A binder to this site on ribonuclease P protein component 2 from Saccharolobus islandicus had to accommodate mixed chemistry: nonpolar side chains on strands and helices, exposed backbone groups, and many arginines and lysines, whose charged tips sit on hydrocarbon stems. Mutants of an antibody Fv were each compared with the parent, the best design up to that point. Nothing was measured, and all structures and effects on binding were model predictions.

Target sequence: MNSIQLIIDIILILWLLILTVLYLRKKSLNLNIVKNKKIVRAKRYIVFYVIAESKVKGDDLERVVRNSLKDLLGNVWLNIANPKVVTYREDTQEGIISTNRIGYKAVLASLPFAKEINGNKILIVPRRTTGSLKKAKKLIGLK

Starting Fv: VH: QITLKESGPTLVKPTQTLTLTCTFSGFSLDDTEVAVSWIRQPPGKALEWLASIFPRGFKSYNPSLKSRLTVTKDTSKNQVVLTMTNMDPVDTATYYCARLYELILDYWGQGTLVTVSS VL: DIQMTQSPSSLSTSVGDRVTITCRASQDIYENLAWYQQKPGKAPKLLIYDADTLESGVASRFSGSGSGTDFTFTISSLQPEDVATYFCQQYRQFPFTFGQGTKLEIK

The two are predicted to dock like this:
Amino acid sequence: MNSIQLIIDIILILWLLILTVLYLRKKSLNLNIVKNKKIVRAKRYIVFYVIAESKVKGDDLERVVRNSLKDLLGNVWLNIANPKVVTYREDTQEGIISTNRIGYKAVLASLPFAKEINGNKILIVPRRTTGSLKKAKKLIGLK
Amino acid sequence: QITLKESGPTLVKPTQTLTLTCTFSGFSLDDTEVAVSWIRQPPGKALEWLASIFPRGFKSYNPSLKSRLTVTKDTSKNQVVLTMTNMDPVDTATYYCARLYELILDYWGQGTLVTVSS
Amino acid sequence: DIQMTQSPSSLSTSVGDRVTITCRASQDIYENLAWYQQKPGKAPKLLIYDADTLESGVASRFSGSGSGTDFTFTISSLQPEDVATYFCQQYRQFPFTFGQGTKLEIK
């Protein structure tokens, strides 16, 4: 009787702690977004490589990346990060996602959830994140 | 701390199948940024990449050896297994497993010498 | 497949000297090149990636340069602990390929 009640109490306390941490993290992220709108414009570029069953197109990748971010973190984070596939080489299956200083970690966290395009299984592998488009282009052989 | 260690037989006869196990810690193959690779080094010769295994069953093999290689994983044990069929004395080498992180081989096991002889 | 050719195959020099090793790729690999140090009986250790970026915890006397097909690895002032074999490796495309190595010794 007391041991069952103790177990239940411990579970509830842990659940409340988890919810409190998640709430505080969400509130802190929202506050930073509002205060740091000008910093959000600072560009970040994610160089990536795709492993897929068959070759994929850049427009399809942009769509699945944006959908994965929306599904994971919602429309607010999608709008803040605003990821776009600005360069994609279909011959080598590598490319560059443009985002920004505040949103790039959210984009990176969403990539594992981009699992397929039209039934074609994919794996998006991030390589480097840089503020320099020139550096990003050099890694995939563009000027 | 990230570690990898190779285990398996050190002596194999020609035509036999080699099975090597890489046991790793400090990372998970469920992370999309991470793969495990197998590389070998014949005595006094250059390193040769054999295979890489990625999350969700994606794999890449050296085309010159693809018909002889199979790589599999056991995520519950943090292990990757390399199988190489029809061993020949020219396959005598030190075999390494290494972490492939963002296309960089950043952590390597100590390696295991496999000798193929009658 | 992309062939990687290192020069020289061996090098003997004095403590404090500047050491230069070159690596040439058979086709354009842009900046997709790493340098490794391997001591006898040990696994390779990553020193430099992306042609010129020093790996965390690696001594600043090590550096790399180059792009395209021609790459250079430099030790600015050789130390006794730098006796090893050094390899380049391309990761522009699979299969990954390695240079044959440069054995570095002290006179």

Numbering is sequential along each chain. Antibody residues are marked HC (heavy chain) or LC (light chain), and unmarked residues belong to the target.

## HC R56W

The CDR-H2 mutant HC R56W ranked lower than the parent. Arginine had lain against Lys115 and hydrogen-bonded to the Ile122 backbone. Tryptophan kept the Lys115 contact, reached Leu123 and bonded to Lys121 through its backbone, but the Ile122 bond disappeared and HC Phe54 left Leu123. These losses probably outweighed the gains.

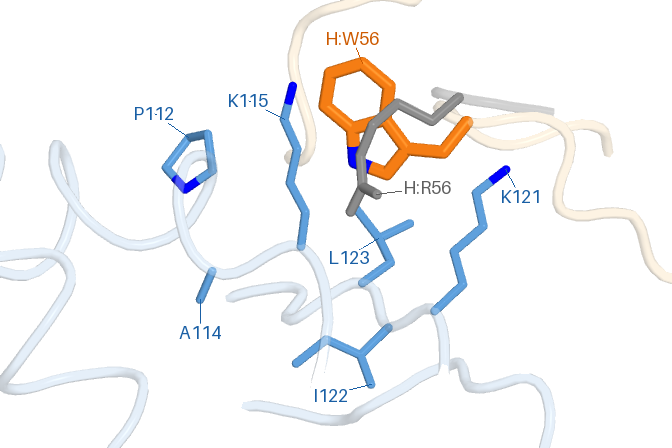
HC R56W near Lys115, Ile122 and Leu123, with the old side chain gray, the new one orange and target residues blue. These views use one predicted model apiece and draw its polar contacts as dashes; the text goes by what most predictions agree on, which may be fewer bonds.

## HC E102Q and I104W

Together, HC E102Q and I104W in CDR-H3 left the ranking essentially unchanged. Glutamine exchanged glutamate's backbone hydrogen bond to Arg128 for bonds to target Tyr49 and the Pro126 and Arg127 backbones. Tryptophan gave up isoleucine's packing against Arg128, which LC Thr53 now engaged. Gains and losses may have cancelled, and the parent was retained.

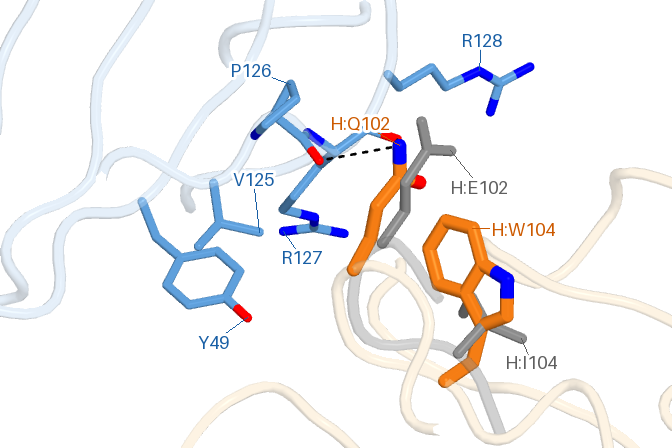
HC E102Q and I104W beside target Tyr49, Pro126, Arg127 and Arg128.

## HC F58L

HC F58L in CDR-H2 underperformed in silico. Leucine met the same residues as phenylalanine, including Ile51, Ile122 and Leu123, so the contacts did not explain the result. A broad aromatic ring may have covered this largely nonpolar patch more fully.

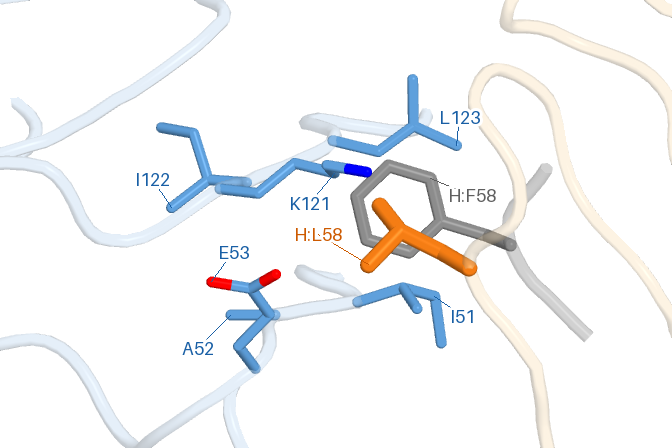
HC F58L against Ile51, Lys121, Ile122 and Leu123.

## HC T32V, R56K and L103F

Combining HC T32V, R56K and L103F, one in each heavy-chain CDR, gave a poorer predicted binder. Valine added Leu111 to threonine's contacts, and phenylalanine met target Tyr49 and Val125 where leucine had met Arg127. Lysine bonded to the Pro112 and Ala114 backbones but lost arginine's hold on Lys115 and Ile122, a possible cause that was not isolated.

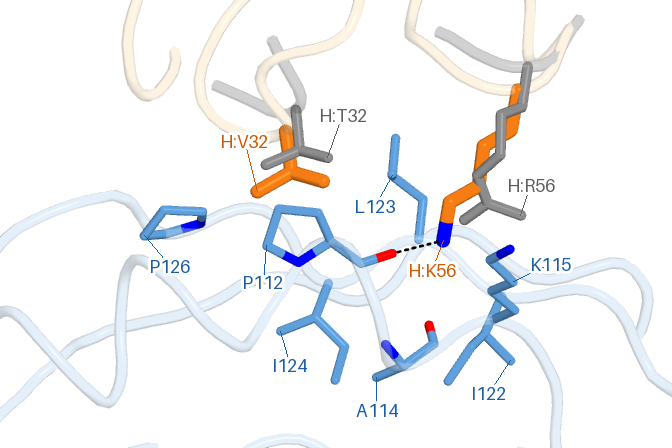
HC R56K and T32V near Pro112, Ala114, Ile122 and Leu123.

## HC G57D with LC N32Y

HC G57D with LC N32Y was expected to reduce affinity. At HC position 57 in CDR-H2, neither residue made lasting contact with the target. In CDR-L1, tyrosine preserved asparagine's bond to the Leu139 backbone but lay against Arg127 instead of hydrogen-bonding to it. Either that loss or reduced loop flexibility without glycine could have offset new bonds elsewhere.

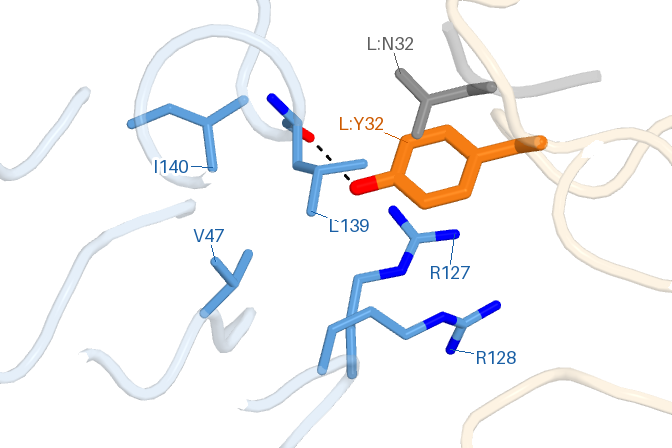
LC N32Y beside Arg127 and Leu139.

## HC T32V with LC E31I

The mutant carrying HC T32V and LC E31I outperformed the parent in silico and replaced it. In CDR-H1, valine put a methyl in place of threonine's hydroxyl and reached Pro126 as well as Pro112 and Leu123. In CDR-L1, isoleucine surrendered glutamate's salt bridge to Lys138 but rested against both Lys138 and Leu139, while LC Asp50 gained a salt bridge to Lys135. Nonpolar packing plausibly suited both sites, although their contributions were not separated.

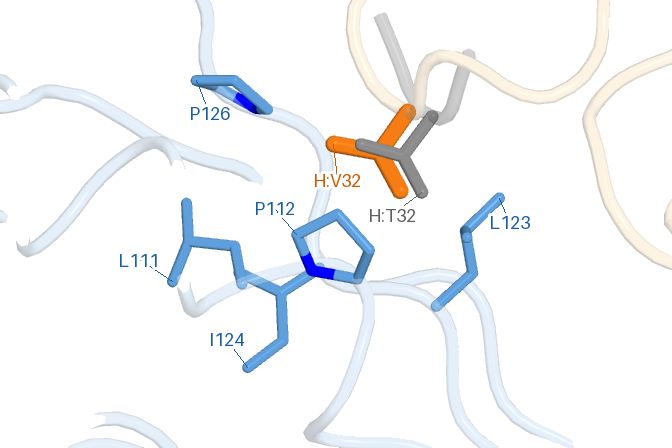
HC T32V among Pro112, Leu123 and Pro126.

## HC E33R

HC E33R in CDR-H1 ranked higher and was carried forward. Glutamate and arginine both leaned on Pro126, so the contacts offered no explanation for the benefit of reversing this charge.

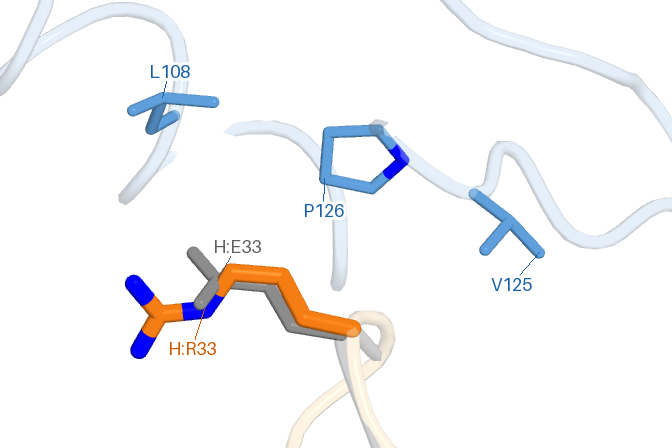
HC E33R near Leu108, Val125 and Pro126.

## HC R56G and L103M with LC N32K

HC R56G and L103M with LC N32K ranked far lower. The model could not place this mutant reliably, leaving its contacts unknown. The replacements removed side chains that had engaged Lys115 and Ile122 from CDR-H2, target Tyr49 and Arg127 from CDR-H3, and Arg127 and Leu139 from CDR-L1.

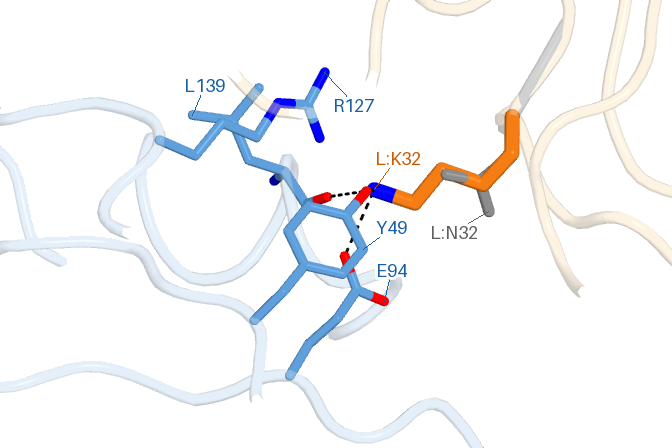
LC N32K with Arg127 and Leu139, the parent overlaid on the mutant's pose.

## HC L103Y and I104H

The CDR-H3 pair HC L103Y and I104H underperformed in silico. Tyrosine added Val125 to leucine's contacts with target Tyr49 and Arg127, while histidine hydrogen-bonded to Arg128, against which isoleucine had packed. Both introduced polar groups, whose burial may have cost more than the new contacts returned.

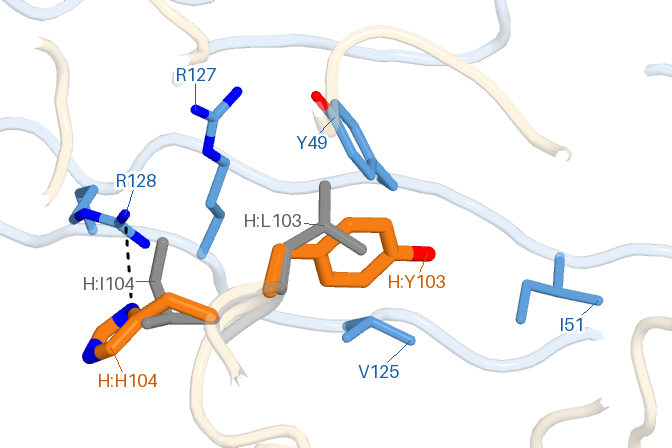
HC L103Y and I104H facing target Tyr49, Val125, Arg127 and Arg128.

## HC R56K and L103F with LC I31E

A far poorer predicted binder resulted from HC R56K and L103F with LC I31E. Lysine again traded the Ile122 backbone for those of Pro112 and Ala114, and phenylalanine added Val125. Glutamate recovered the Lys138 salt bridge but lost isoleucine's contacts with Lys135 and Leu139. The lost packing may have compounded the loss of the arginine.

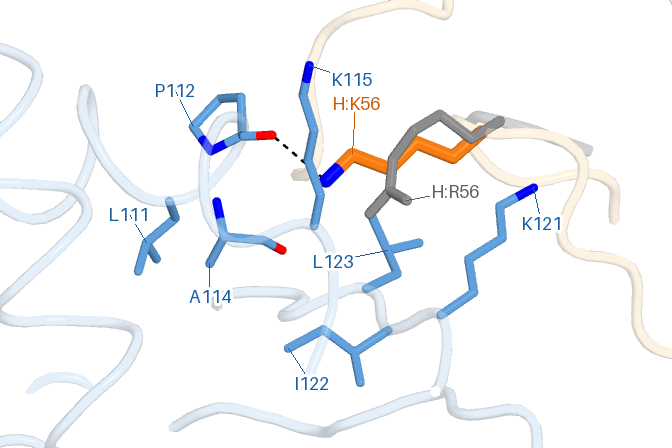
HC R56K near Pro112, Ala114, Lys115 and Ile122.

## HC P55L and L103F with LC Y91T

HC P55L and L103F with LC Y91T were expected to enhance affinity, and this mutant became the parent. In CDR-H2, leucine spanned Pro112 and Leu123, whereas proline had reached only Leu123, and HC Arg56 gained a bond to the Pro112 backbone. Phenylalanine covered Val125 alongside target Tyr49 and Arg127. In CDR-L3, tyrosine had only grazed Arg127 and Arg128, but threonine's backbone hydrogen-bonded to Arg127. Wider nonpolar coverage and added bonds probably helped, though no single replacement could be credited.

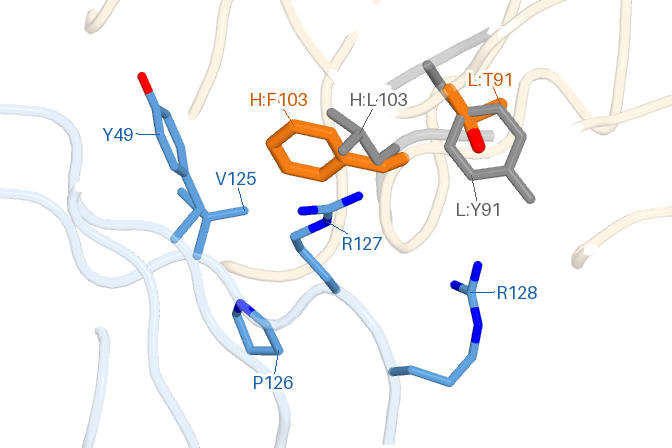
HC L103F and LC Y91T around target Tyr49, Val125 and Arg127.

## HC F103I with LC I31W and D50V

HC F103I with LC I31W and D50V underperformed severely in silico. No dependable binding geometry emerged. The mutant lacked the CDR-H3 ring over Val125 and the CDR-L2 carboxylate that had paired with Arg128 and Lys135, and it put a bulky indole where isoleucine had met Lys138 and Leu139. Any of these could have contributed.

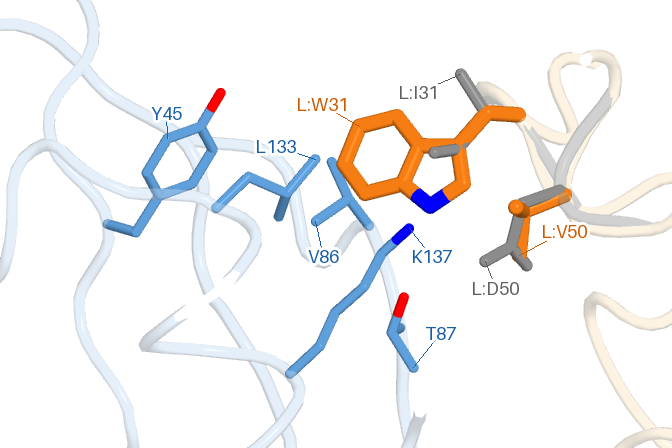
LC I31W and D50V with Tyr45, Leu133 and Lys137, the parent overlaid on the mutant's pose.

## HC R33W

HC R33W ranked lower. Tryptophan extended beyond arginine's Pro126 contact to Leu108, Arg127, Arg128 and Thr129, but HC Val32 lost Leu123 and HC Glu102 lost Arg127. The large ring apparently made its contacts at the expense of others.

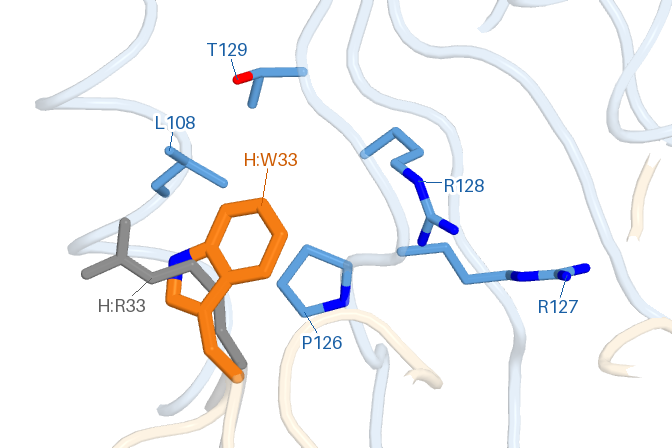
HC R33W against Leu108, Pro126, Arg127, Arg128 and Thr129.

## HC R33M with LC Y49E and T91W

HC R33M with LC Y49E and T91W was a slightly poorer predicted binder. Methionine kept Pro126 and added Leu108, while the framework glutamate, like the tyrosine before it, merely brushed Arg128. Tryptophan lay against Arg128 but lacked threonine's backbone bond to Arg127. LC Tyr30 also shifted from Ile140 and Gly141 to Lys135, Lys138 and Leu139, so the small decline had no clear single source.

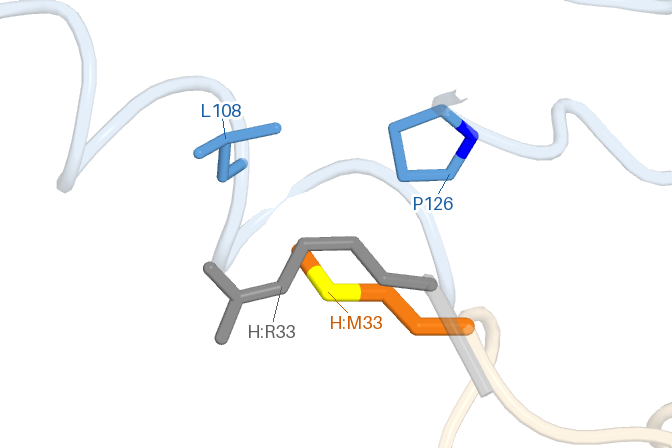
HC R33M beside Leu108 and Pro126.

## HC V36L, L55H and R56G

HC V36L, L55H and R56G together probably ranked lower. HC position 36 in CDR-H1 made no consistent target contact with either side chain. Histidine kept Pro112 but lost Leu123, glycine forfeited arginine's bonds to the Pro112 and Ile122 backbones, and HC Phe54 left Ile51 and Leu123. This suggested a loosening of CDR-H2.

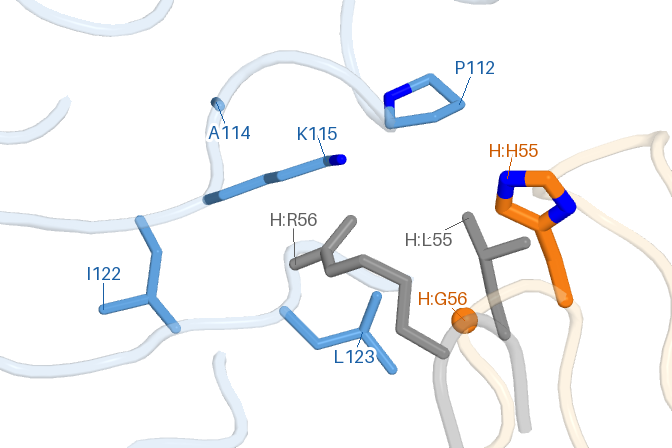
HC R56G and L55H near Pro112, Ile122 and Leu123.

## What the predictions favored

The best design carried HC T32V, E33R, P55L and L103F with LC E31I and Y91T, and it ranked far higher than the starting Fv.

Final Fv: VH: QITLKESGPTLVKPTQTLTLTCTFSGFSLDDVRVAVSWIRQPPGKALEWLASIFLRGFKSYNPSLKSRLTVTKDTSKNQVVLTMTNMDPVDTATYYCARLYEFILDYWGQGTLVTVSS VL: DIQMTQSPSSLSTSVGDRVTITCRASQDIYINLAWYQQKPGKAPKLLIYDADTLESGVASRFSGSGSGTDFTFTISSLQPEDVATYFCQQTRQFPFTFGQGTKLEIK

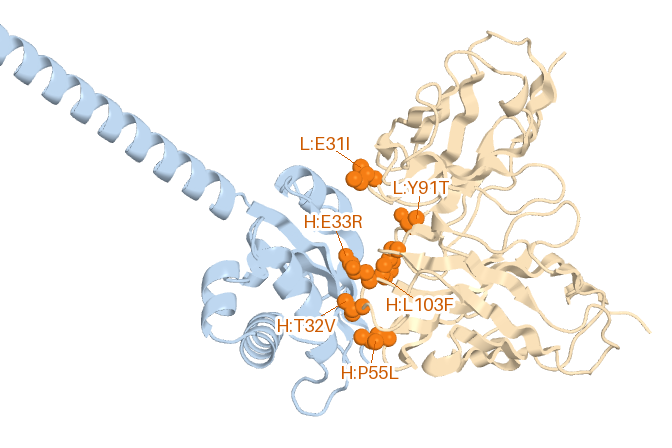
The final complex, with the target pale blue, the Fv pale orange and side chains that differ from the start as orange spheres.

The predictions favored nonpolar coverage of Ile51, Pro112, Leu123, Val125 and Pro126, supplied by aliphatic HC Val32 and Leu55 and aromatic HC Phe54, Phe58 and Phe103. Compact hydrophobes also suited the basic side chains, with HC Ile104 against Arg128 and LC Ile31 against Lys135 and Lys138. The favored polar contacts were specific: HC Arg56 bonded to the Pro112 and Ile122 backbones, LC Asn32 and the LC Thr91 backbone bonded to Arg127, and acidic LC Asp50 paired with Arg128 and Lys135. At HC position 33, arginine was preferred to glutamate or tryptophan.

The predictions disfavored every mutant lacking HC Arg56, including those with lysine, as well as leucine in place of HC Phe58. Combinations that replaced LC Asn32 or LC Asp50, or made HC positions 103 and 104 more polar, also ranked lower. Extra bulk was best avoided where it displaced existing contacts.